Designing a minibinder against ribosomal protein bL21

How can a small protein grip a surface that mixes exposed backbone, greasy side chains and scattered charges? Backbone needs well-aligned hydrogen-bond partners, nonpolar groups need close packing, and charges must be compensated for any water they lose. That is the problem posed by bL21, a protein of the bacterial large ribosomal subunit.

Target sequence: MRAVVTVKGMQFTVEPNDIIDVPYDRKLTEGETVTLDNVLLLEKDDKTIVGEPTVKGARVIAAVKGTIRGEKVIAFKKKRRTGYKRKIGHRQSYSRLEIIEIKG

Starting binder, 88 residues: GPPPVTVVKVIIEPAEEEEDEDEDKLRPYLVYLEYKRGDKPKTSVEIAVPMRRKDREATVSVVRKGGTTYVIVRFRKNIVVIPIPDNQ

All structures and outcomes here are computed predictions, and none comes from an experiment. Each round alters the parent sequence, meaning the best design so far, and is judged against it. Mutations always refer to the binder.

Q: What does Ile72→Lys do in the binder's sixth strand?

A: It is predicted to weaken binding. Isoleucine lightly touches target Val50, whereas lysine grazes target Leu41 and Thr48. A charge probably suits this largely nonpolar patch poorly. The parent stays.

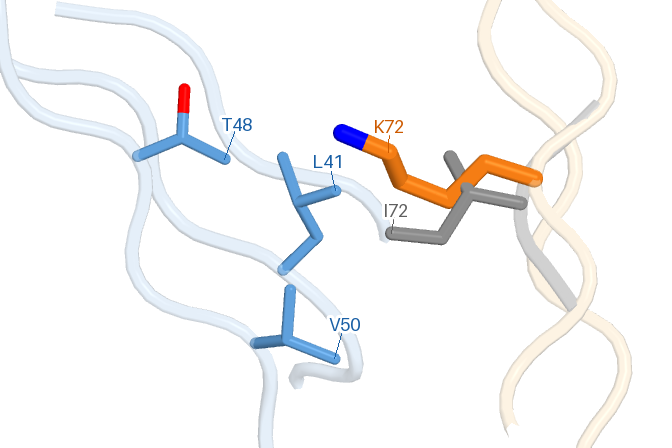
Ile72→Lys near target Leu41, Thr48 and Val50, with the old side chain gray, the new one orange and target residues blue. In every panel, a dashed line is a polar contact in that particular model; the description keeps to bonds found in a majority of the models.

Q: How does Ala48→Pro, in the fourth strand, fare?

A: Predicted affinity increases, and Pro48 enters the parent sequence. Alanine packs against target Met10 and shares a backbone hydrogen bond with target Gln11. Proline keeps both and also reaches target Gly9. Its compact ring plausibly adds contact while stiffening the backbone.

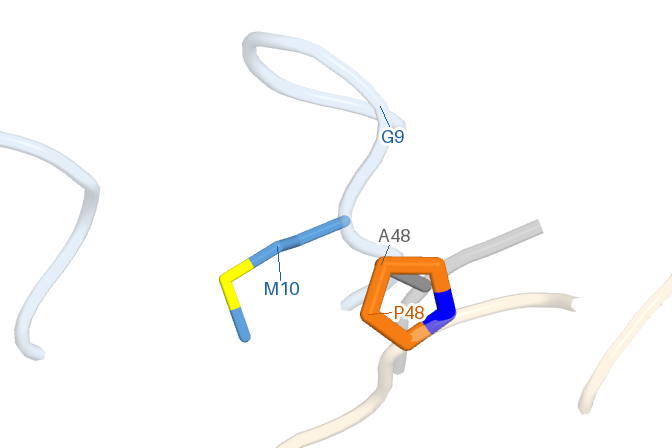
Ala48→Pro beside target Gly9 and Met10.

Q: What about Pro48→Leu?

A: This is a predicted loss, so proline stays. Leucine only brushes target Met10 and Gln11, the Gly9 contact and backbone hydrogen bond disappear, and the binder shifts. Shape seems to matter more here than nonpolar bulk.

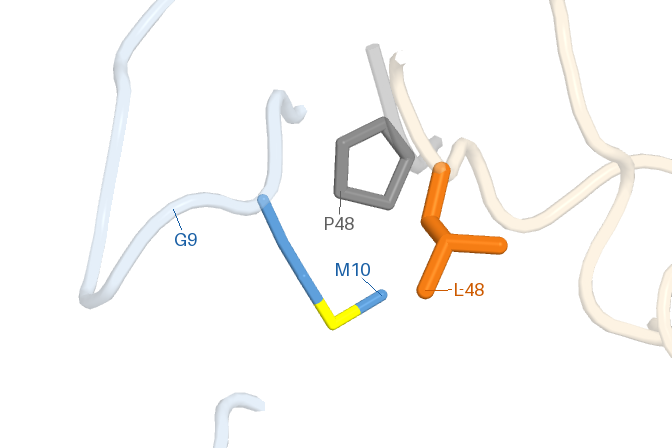
Pro48→Leu with target Gly9 and Met10.

Q: What follows from Pro50→Ile, along the same strand?

A: The mutation is predicted to be deleterious and is dropped. Proline rests against target Met10 and Phe12, but isoleucine finds no lasting contact. The binder moves, and its Pro48 loses both target Gly9 and the hydrogen bond to Gln11, suggesting that the two prolines seat this strand together.

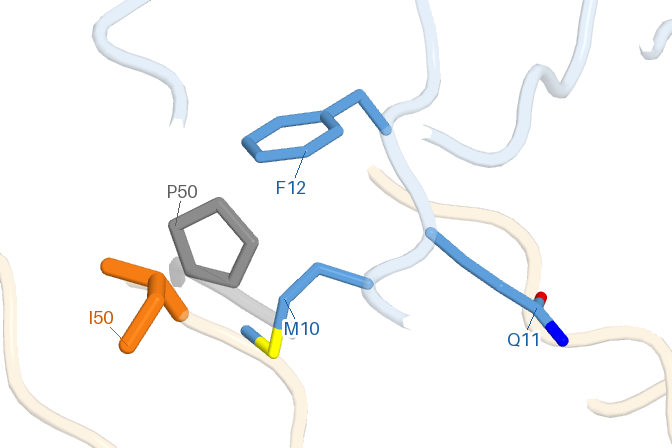
Pro50→Ile with target Met10, Gln11 and Phe12.

Q: What happens with Ala15→Trp, in a loop?

A: Predicted affinity decreases sharply, and alanine is retained. It has no stable contact, while tryptophan lies against target Lys78. However, the binder shifts, breaking the salt bridge from its Lys25 to target Glu71 and its packing against target Gly9 and Gln11. The new contact apparently costs several established ones.

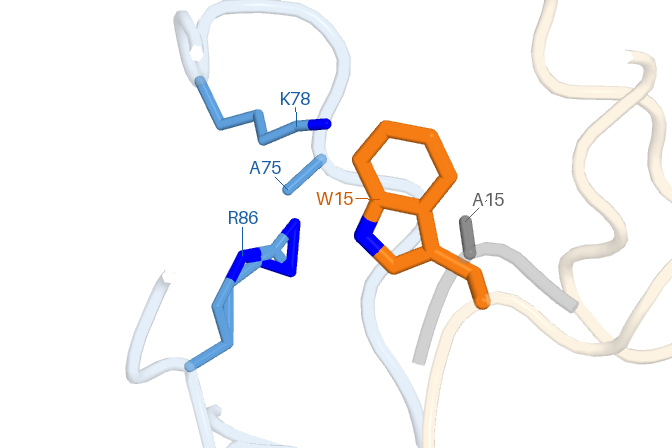
Ala15→Trp with target Ala75, Lys78 and Arg86.

Q: How does Pro48→Asn + Arg74→Ser, in the fourth and sixth strands, compare?

A: The pair brings a large predicted loss and is discarded. Arg74 forms a salt bridge with target Glu43 and a hydrogen bond with Thr48, though it sits near the like-charged Arg2. Neither new residue holds the target, so these interactions vanish along with those of Pro48, and the binder moves. The blame cannot be divided between the mutations.

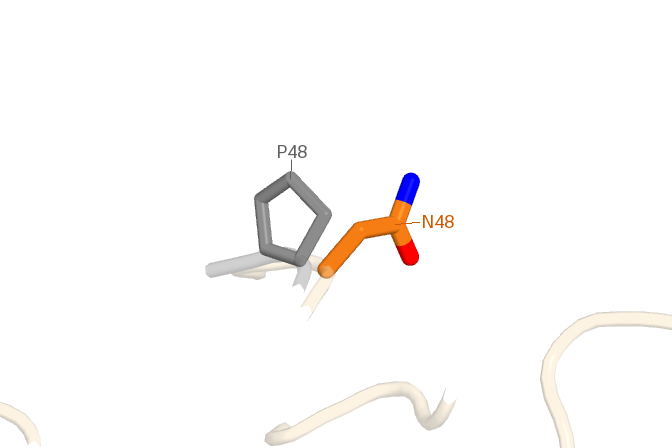
Pro48→Asn, with the old binder laid onto the new pose and no target residue close enough to draw.

Q: What is the effect of Lys25→Arg, in a loop?

A: It is predicted to weaken binding greatly, so lysine remains. Arginine keeps the positive charge but not the salt bridge to target Glu71, and binder Pro48 also loses its hold on target Gly9 and Gln11. Arginine's broader tip may fit differently, though that hardly explains the distant losses.

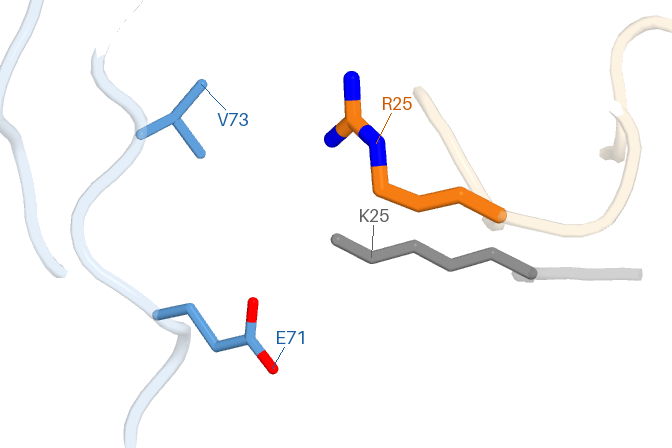
Lys25→Arg with target Glu71 and Val73.

Q: And Glu19→Gly, also in a loop?

A: This is predicted to be neutral, and the parent is unchanged. Glutamate leans on target Ile74 and glycine gives that up, so the contact probably contributes little.

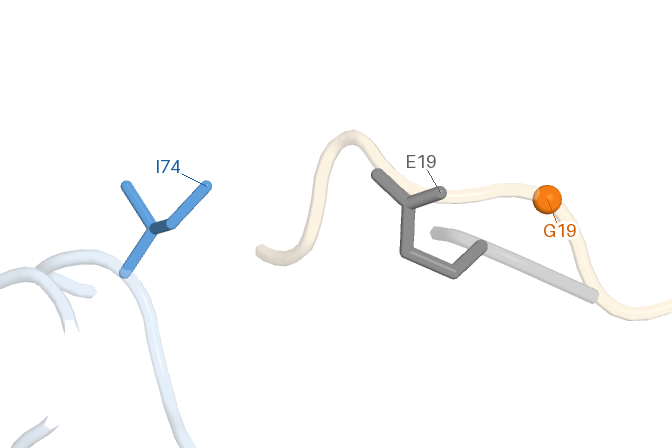
Glu19→Gly with target Ile74.

Q: What does Ile79→His do in the seventh strand?

A: Predicted affinity falls steeply, and isoleucine stays. It packs against target Val4, Leu41 and Glu43, with a backbone hydrogen bond to Thr13. Histidine adds hydrogen bonds to target Arg2 and Glu43 but loses Leu41, while binder Arg74 lets go of target Thr48. The polar bonds seem a poor substitute for nonpolar packing.

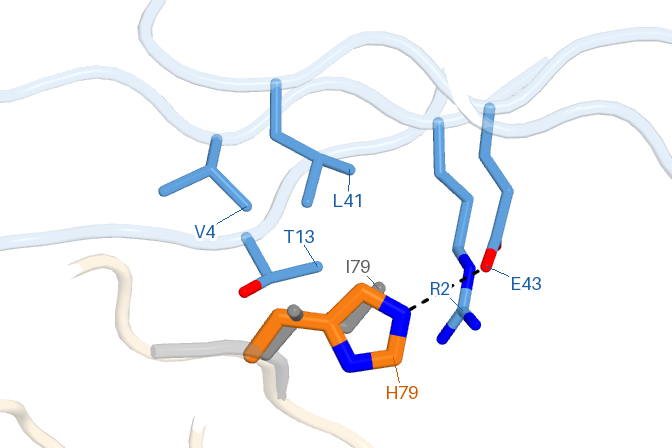
Ile79→His among target Arg2, Val4, Thr13, Leu41 and Glu43.

Q: How does the loop pair Ala15→Val + Glu16→Asp turn out?

A: It is predicted to be strongly deleterious and is set aside. Previously only Glu16 touches the target, faintly, at Val73. Now valine skims target Phe76, Lys77 and Arg86, and aspartate skims Ile88. The binder shifts, losing the bridge to target Glu71 and Pro48's packing against target Gly9 and Met10. Either mutation could be responsible.

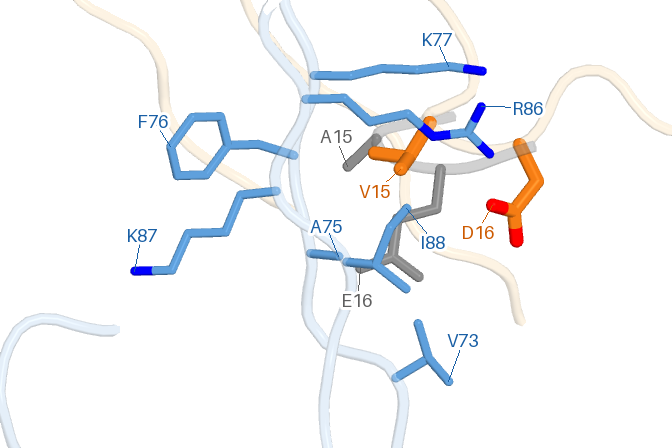
Ala15→Val + Glu16→Asp with target Val73, Ala75, Phe76, Lys77, Arg86, Lys87 and Ile88.

Q: What comes of Arg74→Lys?

A: The result is a large predicted loss, so arginine is kept. Lysine preserves the bonds to target Glu43 and Thr48 and avoids Arg2. Yet the binder moves, and contacts with target Gly9, Gln11 and Glu71 disappear. The local chemistry does not account for this.

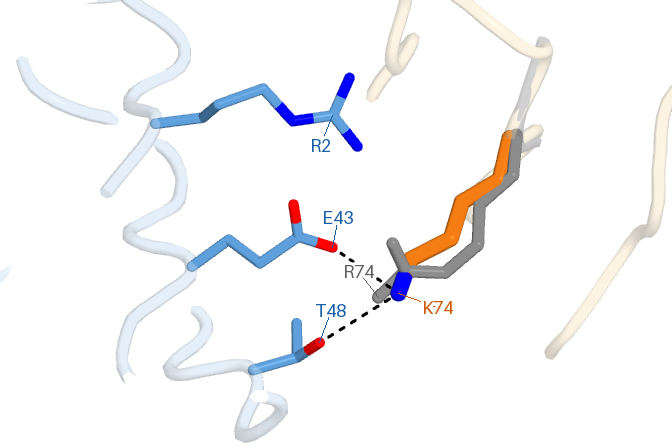
Arg74→Lys with target Arg2, Glu43 and Thr48.

Q: How does Pro28→Ile, in the second strand, perform?

A: It is predicted to strengthen binding and joins Pro48 in the parent sequence. Proline only grazes target Met10, whereas isoleucine packs against it. The branched side chain likely covers more of the methionine, and isoleucine generally suits a strand.

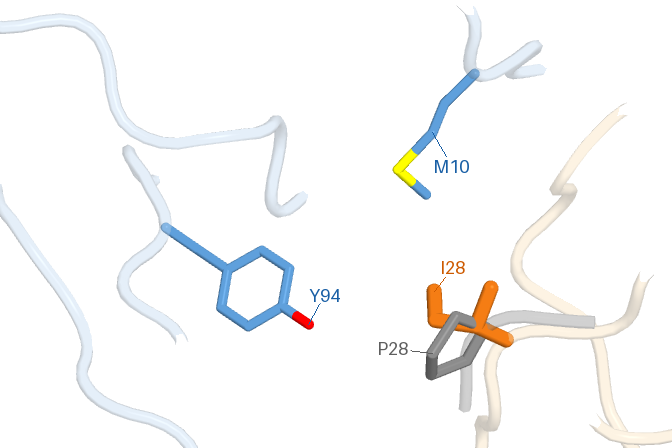
Pro28→Ile with target Met10 and Tyr94.

Q: What about Lys77→Ala, in a loop?

A: Predicted affinity holds about steady, and the mutation is not adopted. Both residues make only glancing contact with target Arg2 and Thr13, so the lysine appears dispensable.

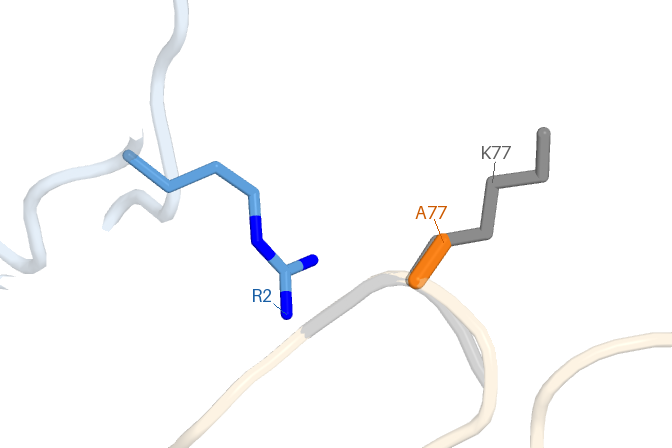
Lys77→Ala near target Arg2.

Q: What does the loop mutation Leu26→Pro change?

A: It is predicted to be neutral, leaving the parent as it is. Neither residue holds the target. Other binder residues gain packing against target Val50, Gly51 and Pro53, without a clear predicted benefit.

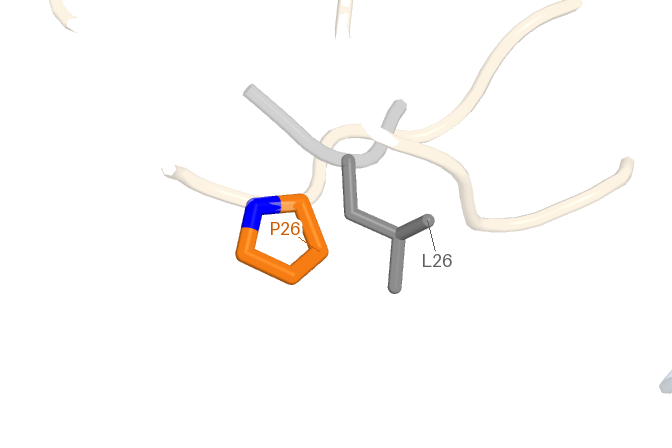
Leu26→Pro, with no target residue close enough to draw.

Q: How does Arg74→Val fare?

A: Predicted affinity is essentially unchanged, and arginine stays. Valine gives up the bonds to target Glu43 and Thr48 but also escapes the repulsion from Arg2. The salt bridge therefore looks optional. Valine's preference for strands may help, but the contacts do not explain why it is tolerated when lysine was not.

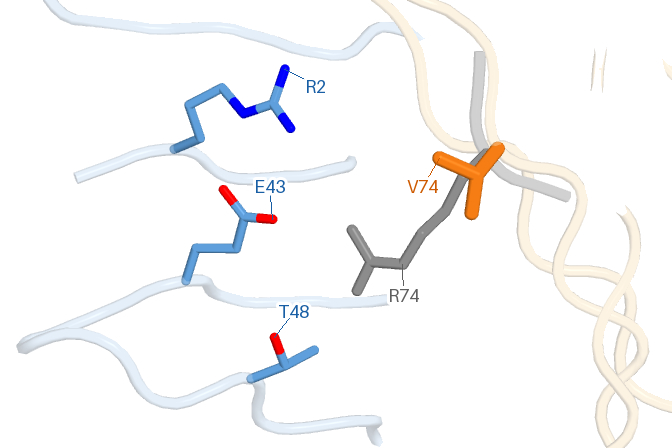
Arg74→Val with target Arg2, Glu43 and Thr48.

Q: What happens with Val81→Tyr, in the seventh strand?

A: Binding is predicted to weaken markedly, so valine remains. It packs against target Leu40 and Leu41 and makes a backbone hydrogen bond to Gln11. Tyrosine loses Leu41 and stretches to Val50, Gly51 and Pro53, hydrogen bonding to the backbone of the latter two. Meanwhile binder Tyr70 loses target Pro53, and binder Pro48 loses target Gly9 and Gln11. The ring probably crowds its neighbours.

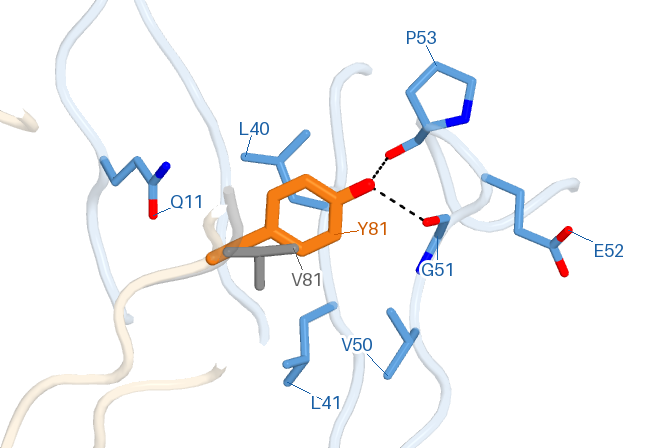
Val81→Tyr with target Gln11, Leu40, Leu41, Val50, Gly51, Glu52 and Pro53.

Q: What is the result of Glu19→Lys + Val62→Ala, in a loop and the fifth strand?

A: The pair is predicted to be neutral and is not carried forward. Glu19's faint touch on target Lys77 disappears, and position 62 has no stable contact either way. Binder Val63 and Ile72 gain packing against target Val50, perhaps offsetting the lost hydrogen bond from binder Tyr70 to target Gly51.

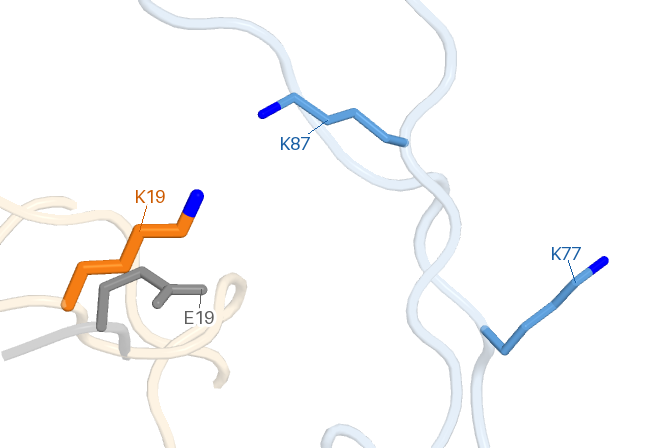
Glu19→Lys with target Lys77 and Lys87.

Q: And Lys40→Val + Lys77→Asn, in the third strand and a loop?

A: Together they give a predicted gain, and both are kept. Position 40 remains out of steady contact, and asparagine, like lysine, just brushes target Arg2 and Thr13. Binder Ile72 gains packing against target Val50 as Tyr70 loses its bond to target Gly51, but that exchange also accompanied the preceding neutral pair. The contacts leave the gain unexplained, and neither mutation can be credited alone.

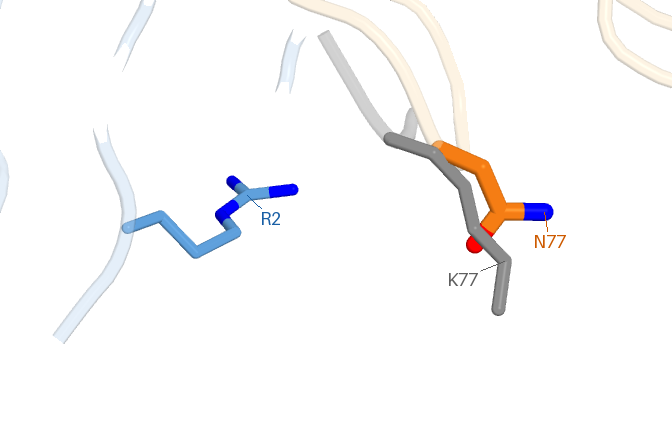
Lys77→Asn near target Arg2.

The best design carries Pro28→Ile + Lys40→Val + Ala48→Pro + Lys77→Asn. It is predicted to bind far more strongly than the start, with a confidently modelled interface.

Final sequence: GPPPVTVVKVIIEPAEEEEDEDEDKLRIYLVYLEYKRGDVPKTSVEIPVPMRRKDREATVSVVRKGGTTYVIVRFRNNIVVIPIPDNQ

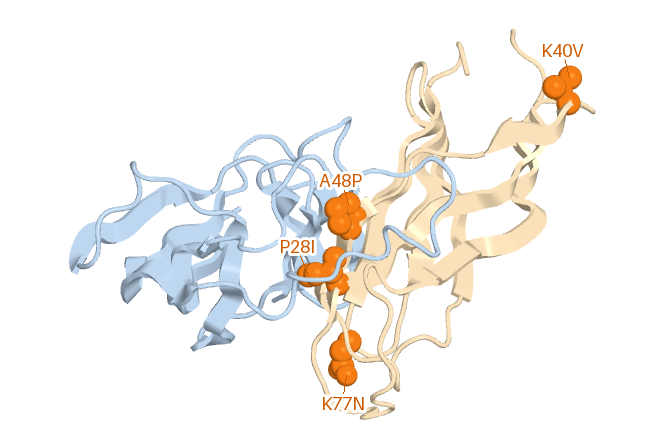
The final complex, with the target pale blue, the binder pale orange and side chains that differ from the start as orange spheres.

So what does this target want? The predictions favor close nonpolar packing around target Met10, supplied by binder Ile28 and the compact prolines at 48 and 50, with backbone hydrogen bonds from binder positions 48 and 81 to target Gln11 and from 79 to Thr13. They also favor branched aliphatic residues, binder Ile72, Ile79 and Val81, over the patch formed by target Val4, Leu40, Leu41 and Val50. Binder Ile47, Lys65 and Tyr70 complete the modelled interface but were never varied.

The predictions disfavor charged or polar replacements at binder positions 72 and 79, bulky ones at 15 and 81, and replacing the prolines at 48 and 50 with branched side chains. Even swaps that preserve charge, as at 25 and 74, can be costly, and a new contact is worth little if it unseats the strand lying against target Gly9, Met10 and Gln11.